# Varying a minibinder against an Aureimonas ABC transporter protein

A lone tryptophan marks the binding site on this target, an ABC transporter ATP-binding protein from Aureimonas, or possibly one domain of it. The tryptophan belongs to a largely hydrophobic helical surface bordered by charged side chains.

Target sequence: MRAEKVAGLLNAFVESRDLKNLTSAETDELGGIFDALLAARVETNGDAETLLAWQSDLLQALILAVERGRLSVEPLDVLRYCVELAESVIGYLSKGDPAALERPG

Starting minibinder, 84 residues: SSEEIEDEFAAVLKKLKRKHMDGEESSPEDIQRLIDLFVAISKDPNSTLSDGQEFFLAIVTARLLRNISPEAHREFIRLSFEAN

Here is the predicted structure of the unmutated complex.
């Protein structure tokens, strides 16, 4: 699934749920969306920008959590997740060749 | 109370998400209210939100502001550095 489409699933999730009162099934669904963002295909600059924006949002939230002493938010887990997002984008950019933009990804 | 602030935050967040989905322009007052409520929650020692819930609400807030007002998004980022 393309990264932009997975981000659309995340948007739909947060728009339709009471984030203070997620059920066990909804928590599992959210975790699956986070995993899907790591596994998402990056085939366009739009897909890459989507993952970088997600990474930026995660890092901003982590900075706030650390500054406020919210230490149960496992900082290394968030940072490892962000490294994986960056590697997906780097993988796309490493294959990128302006002369080869028409190739299947 | 902490619950009243958190409930108002949730209500304003829902309103702005609905307006954005419908293509309606969000008022500057509602945007500023969302930011002010989040800052109040983040400073509240009696908050009913877990650390994980607050973390995810920060992500959702940043994401919504990026979509509706780049200026408001930059302000939200700036407040992140000054919230201590």
């Amino acid at each position: 699934m393309r990264a932009e489409k997975v981000a659309g699933l995340l948007n739909a999730f947060v728009e339709s749920r009471d984030l203070k009162n997620l059920t066990s099934a909804e928590t599992d669904e959210l975790g699956g969306i986070f995993d899907a963002l790591l596994a998402a295909r990056v085939e366009t600059n739009g897909d890459a920008e989507t993952l970088l924006a997600w990474q930026s949002d995660l890092l901003q939230a982590l900075i706030l959590a650390v500054e406020r002493g919210r230490l149960s938010v496992e900082p290394l887990d968030v940072l490892r997740y962000c490294v994986e997002l960056a590697e997906s984008v780097i993988g796309y950019l490493s294959k990128g060749d302006p002369a080869a933009l028409e190739r299947p990804g | 109370s902490s619950e009243e602030i958190e409930d108002e935050f949730a209500a304003v967040l829902k309103k702005l998400k609905r307006k954005h989905m419908d293509g309606e322009e969000s008022s500057p007052e509602d945007i500023q209210r969302l930011i002010d409520l989040f800052v109040a929650i983040s400073k509240d020692p009696n908050s009913t939100l877990s650390d994980g819930q607050e973390f995810f609400l920060a992500i959702v807030t940043a994401r919504l502001l990026r979509n509706i007002s780049p200026e408001a998004h930059r302000e939200f980022i700036r407040l992140s550095f000054e919230a201590n």

The binder's third helix lies against that tryptophan, target Trp54, while its other helices reach neighbouring patches. Every structure and outcome here is a model's prediction, with nothing measured at the bench. Each round alters the parent, the best design so far. Residues belong to the binder unless marked as the target's.

## Round 1: L49Q and R63T

Loop residue Leu49 rests against target Lys20, and Arg63 in helix 3 hydrogen-bonds to target Asn11. The variant is expected to be a weaker binder and is dropped. The model cannot place it with confidence, so contacts cannot show which change is responsible.

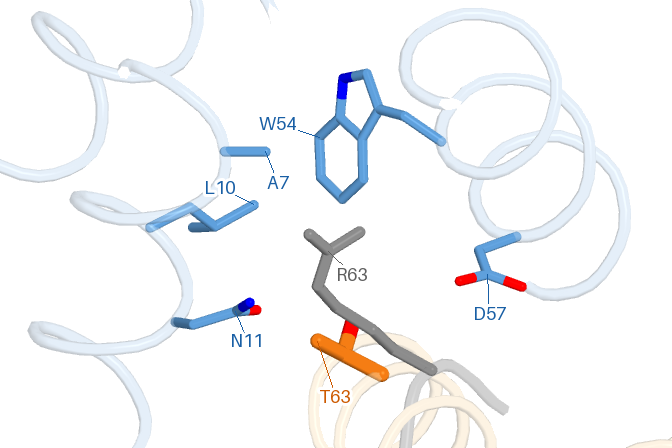
R63T near target Asn11, Trp54 and Asp57, with the old side chain gray, the new one orange and target residues blue. Only one of the repeated predictions is pictured each time, with dashes for its possible hydrogen bonds; some don't hold up in repeat predictions, and the text doesn't count them.

## Round 2: F55M and A83D

Phe55 in helix 3 nestles among target Ala61, Leu62, Val73 and Val78, while Ala83 in helix 4 grazes target Arg68. By the model, this pair is far less likely to bind, and the parent stays. No reliable arrangement emerges. Methionine may fill the hydrophobic pocket less well than a ring, though Asp83 could also contribute.

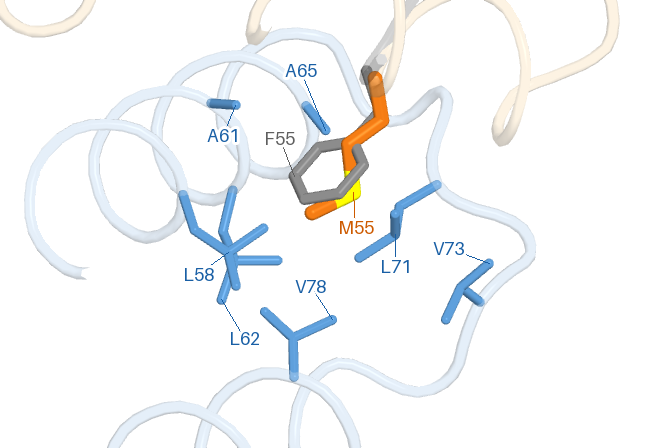
F55M among target Ala61, Leu62, Val73 and Val78.

## Round 3: S42L

Ser42 in helix 2 touches and hydrogen-bonds to target Arg68, and its backbone bonds to target Arg68 and Arg70. The leucine version is expected to be a much stronger binder and becomes the parent. Leu42 keeps the packing and backbone bond with target Arg68 and reaches target Leu64, as Phe81 now does. Covering this nonpolar patch probably outweighs the lost hydrogen bonds.

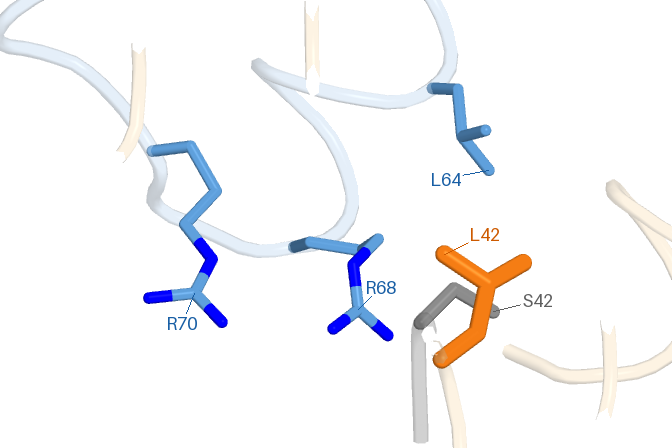
S42L beside target Leu64, Arg68 and Arg70.

## Round 4: L13F and F56I

Leu13 in helix 1 has no lasting target contact, whereas Phe56 in helix 3 meets target Val14, Leu19, Leu30 and Phe34. A weaker binder is expected, so neither change is kept. Ile56 reaches only target Leu30, and Phe13 finds no steady partner. An underfilled pocket is the likely explanation, although the changes are not tested separately.

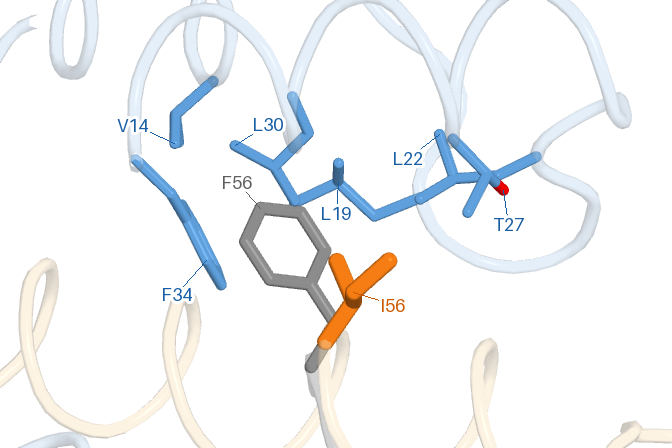
F56I among target Val14, Leu19, Leu30 and Phe34.

## Round 5: R63V and N84F

Arg63 bonds to target Asn11, and the terminal Asn84 leans on and hydrogen-bonds to target Arg68. The model finds the variant much less likely to bind, and it is set aside. Val63 only brushes the target, while Phe84 lies against target Leu64 and Arg68. Asp7 also loses its salt bridge to target Lys20. The new packing may not repay the missing polar contacts.

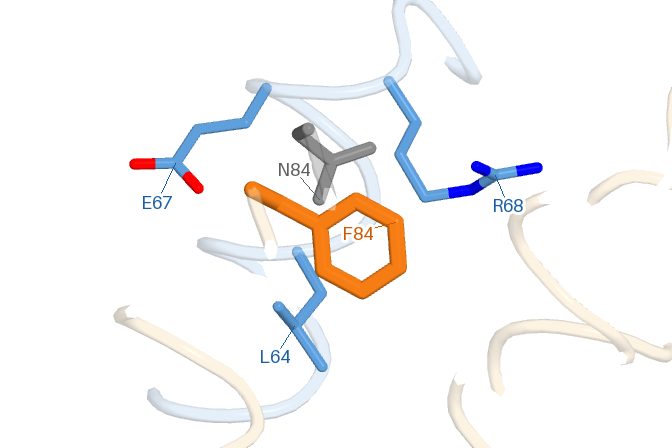
N84F beside target Leu64, Glu67 and Arg68.

## Round 6: K17T and R63N

Lys17 in helix 1 touches target Val14 and bonds to its backbone, while Arg63 still bonds to target Asn11. Together these changes are expected to give a stronger binder, and both carry forward. Thr17 sits against target Asn11, Val14 and Glu15. Asn63 meets target Trp54 and hydrogen-bonds to target Asp57, and Leu13 and Lys14 join the interface. Shorter side chains may let the helices settle closer, but neither change can be credited alone.

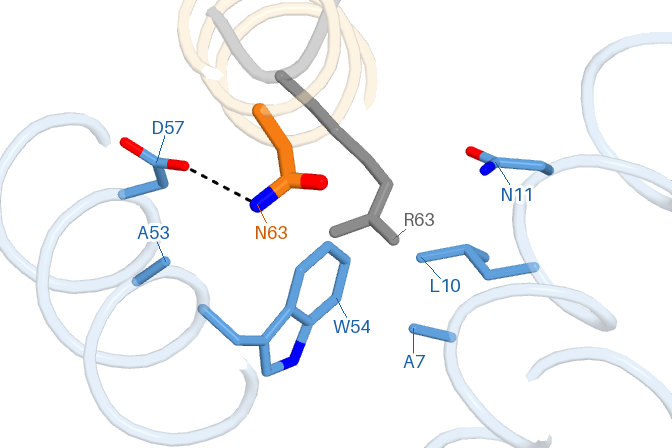
R63N near target Asn11, Trp54 and Asp57.

## Round 7: L42F and R66E

Leu42 contacts target Arg68. Arg66 in helix 3 touches target Ala53, hydrogen-bonds to target Ser56 and forms a salt bridge with target Asp57. Binding is less likely, by the model, and the parent stands. Phe42 packs against target Leu64 and Arg68, but Glu66 puts a negative charge beside target Asp57. Repulsion is a plausible cause, as is Asp51's loss of hydrogen bonds to target Leu71 and Ser72.

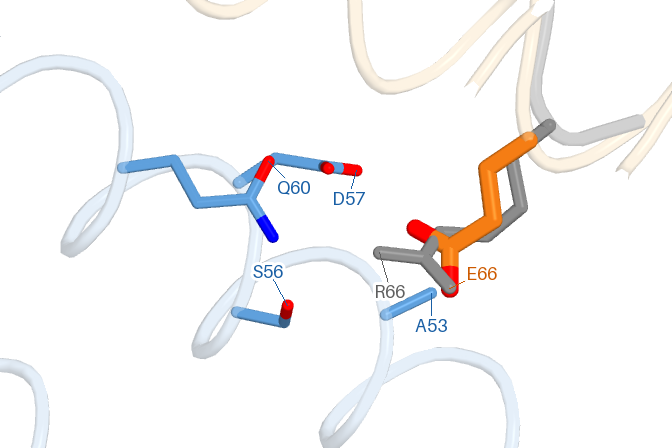
R66E near target Ala53, Ser56 and Asp57.

## Round 8: R66P

Arg66, the partner of target Ala53, Ser56 and Asp57, now changes alone. The result is expected to be a far weaker binder and is discarded. Pro66 holds no steady contact with the target. Besides removing the salt bridge, proline lacks a backbone amide hydrogen and may distort helix 3.

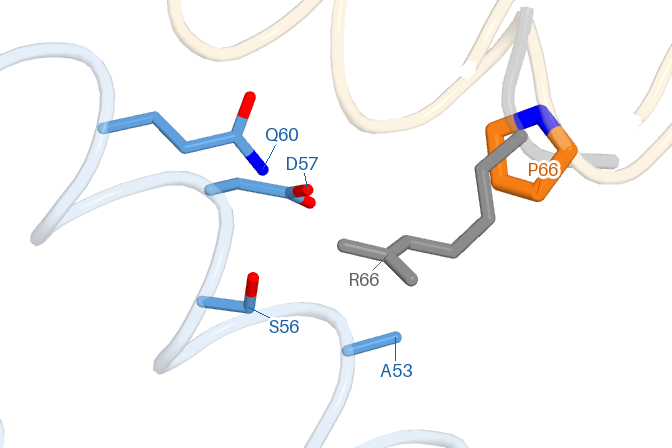
R66P near target Ala53, Ser56 and Asp57.

## Round 9: N63V

Asn63 touches target Trp54 and hydrogen-bonds to target Asp57. By the model, the valine variant is about as likely to bind, so asparagine stays. Val63 packs against both residues, suggesting that the hydrogen bonds are dispensable. This tolerance casts suspicion on N84F in round 5, although the parent differs.

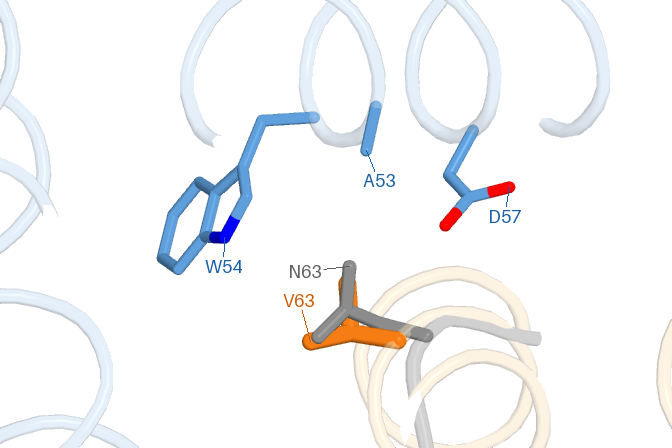
N63V beside target Ala53, Trp54 and Asp57.

## Round 10: M21R and E54K

Met21 in helix 1 lies across target Asn11, Ala12 and Glu15, and Glu54 in helix 3 forms salt bridges with target Arg68 and Arg70. This design is expected to be a weaker binder and is not kept. Arg21 pairs with target Glu15, while Lys54 brings a positive charge close to target Arg68. The charge reversal seems the likelier liability.

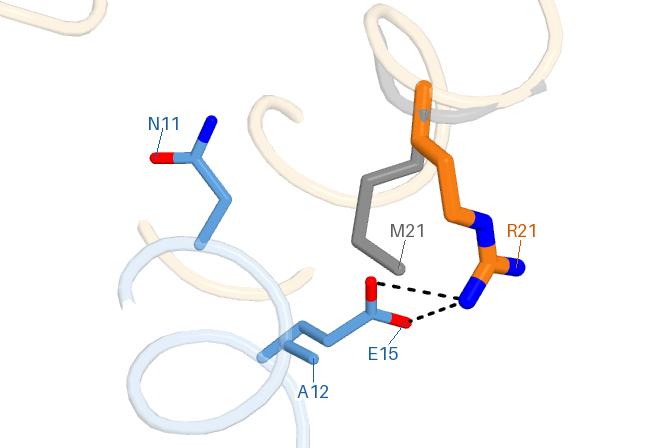
M21R beside target Asn11, Ala12 and Glu15.

## Round 11: L42P

Leu42 holds target Arg68 through packing and a backbone hydrogen bond. With proline, the design is far less likely to bind, by the model, and leucine remains. Pro42 still touches that arginine, but the backbone bond disappears, along with Asp51's salt bridge to target Arg70. Proline probably disturbs the shape of helix 2.

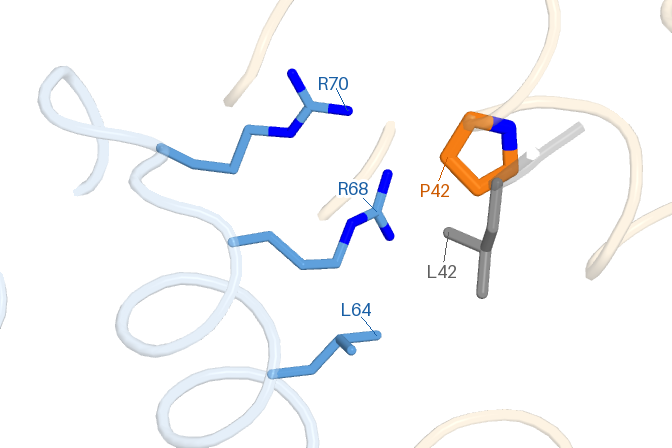
L42P beside target Leu64, Arg68 and Arg70.

## Round 12: A58L

Ala58 in helix 3 just skims target Ala61. Expected binding strength is about the same, and the parent is retained. Leu58 packs against target Ala61 and Leu64, while Phe56 loses touch with target Leu10. There appears to be room for bulk here, with no net reward.

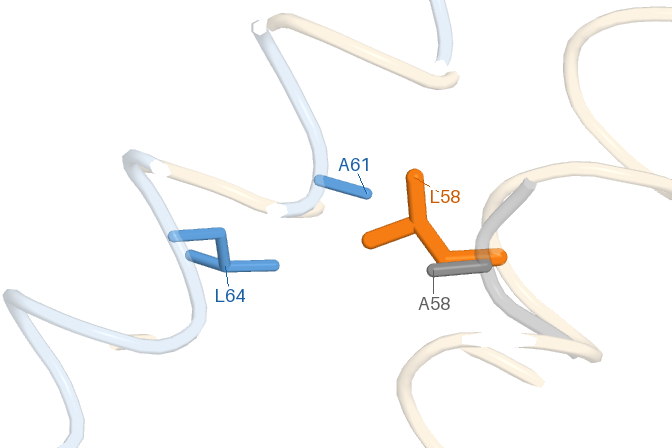
A58L beside target Ala61 and Leu64.

## Round 13: T17V

Thr17 contacts target Asn11, Val14 and Glu15. The model rates binding about equally likely, so threonine stays. Val17, similar in shape, touches only target Asn11, which suggests that the hydroxyl adds little.

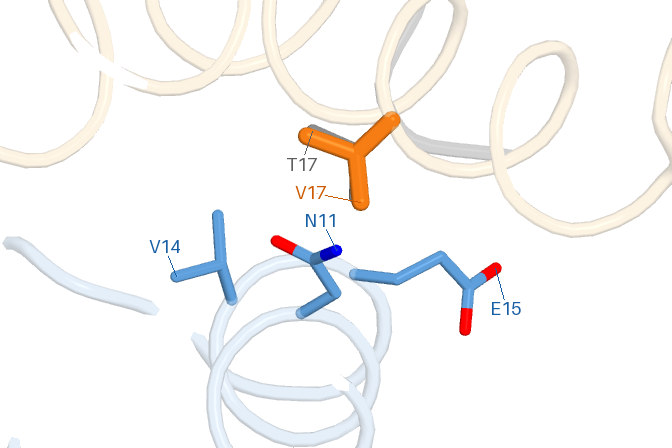
T17V near target Asn11, Val14 and Glu15.

## Round 14: A10I and I59A

Ala10 in helix 1 has no consistent target partner, and Ile59 in helix 3 presses against target Trp54, Leu58 and Ala61. A stronger binder is expected, and this design becomes the parent. Ile10 reaches target Leu19 and Lys20. Ala59 keeps only target Trp54, while Phe55 picks up target Leu58 and Lys14 adds bonds to the target backbone. Added bulk on one helix and less on the other may improve the fit, but their shares are unknown.

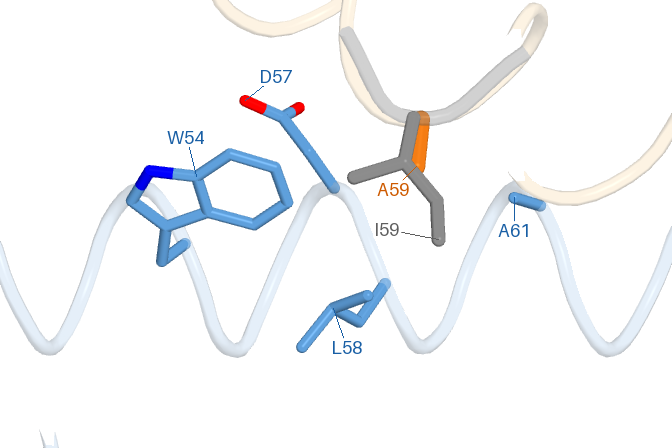
I59A near target Trp54, Leu58 and Ala61.

## Round 15: M21R

Met21, still spanning target Asn11, Ala12 and Glu15, changes alone this time. The variant is expected to be a comparable binder and is not adopted. Arg21 gains a salt bridge to target Glu15, perhaps offset by Lys14's lost bonds to the backbone of target Val14 and Glu15. This points to E54K as the cost in round 10, albeit on another parent.

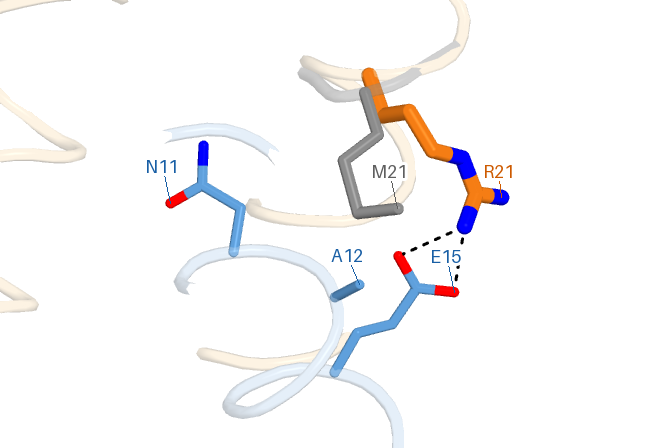
M21R beside target Asn11, Ala12 and Glu15.

## Round 16: E6Q

Glu6 in helix 1 forms a salt bridge with target Lys20. By the model, the likelihood of binding is essentially unchanged, and glutamate stays. Gln6 touches and hydrogen-bonds to the same lysine, apparently an adequate substitute for the charge pair.

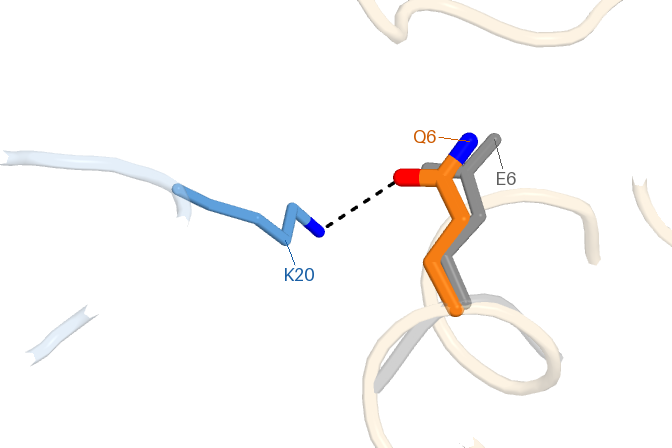
E6Q beside target Lys20.

## Round 17: H20S and L57V

His20 in helix 1 grazes target Asn11, and Leu57 in helix 3 brushes target Leu19. The pair is expected to bind about as strongly as the parent, which stands. Neither smaller residue keeps a steady target contact, so the original light touches probably matter little.

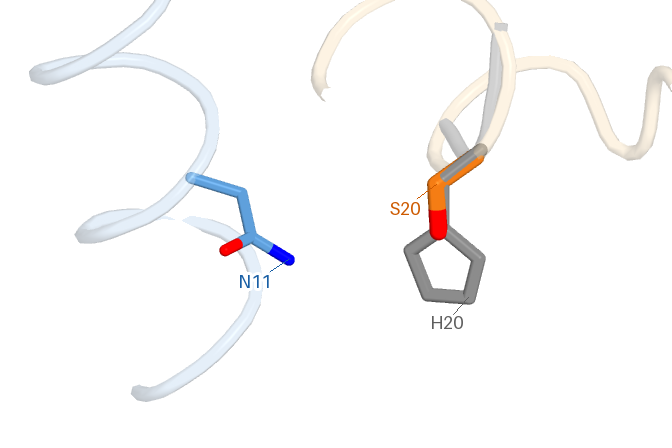
H20S near target Asn11.

## What this target wants from a binder

The best design comes from round 14 and carries A10I, K17T, S42L, I59A and R63N. Its interface is confidently modelled, and it is expected to be a much stronger binder than the start.

Final sequence: SSEEIEDEFIAVLKKLTRKHMDGEESSPEDIQRLIDLFVAILKDPNSTLSDGQEFFLAAVTANLLRNISPEAHREFIRLSFEAN

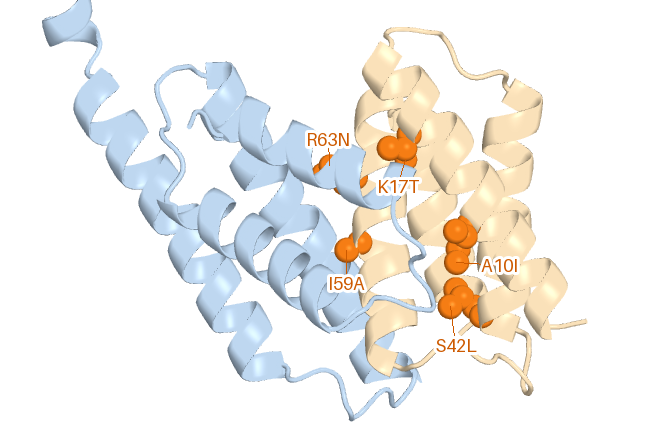
The final complex, with the target pale blue, the binder pale orange and side chains that differ from the start as orange spheres.

The predictions favor a hydrophobic core, with Phe55 and Phe56 filling separate target pockets, and Leu42 against target Leu64 and Arg68. Around it they favor complementary charges: Glu54 facing target Arg68 and Arg70, and Arg66 facing target Asp57. Positions 42 and 66 have support from single changes, while the case for 54, 55 and 56 rests on paired ones.

Near target Trp54, the model prefers compact side chains: alanine at 59 together with isoleucine at 10, and asparagine at 63 together with threonine at 17. Valine serves about equally at either 17 or 63, and positions 6, 20, 21, 57 and 58 tolerate the substitutions tried.

The predictions argue against proline at 42 or 66, like charges facing target Asp57 or Arg68, smaller replacements for the core phenylalanines and, more tentatively, an aromatic ring at 84.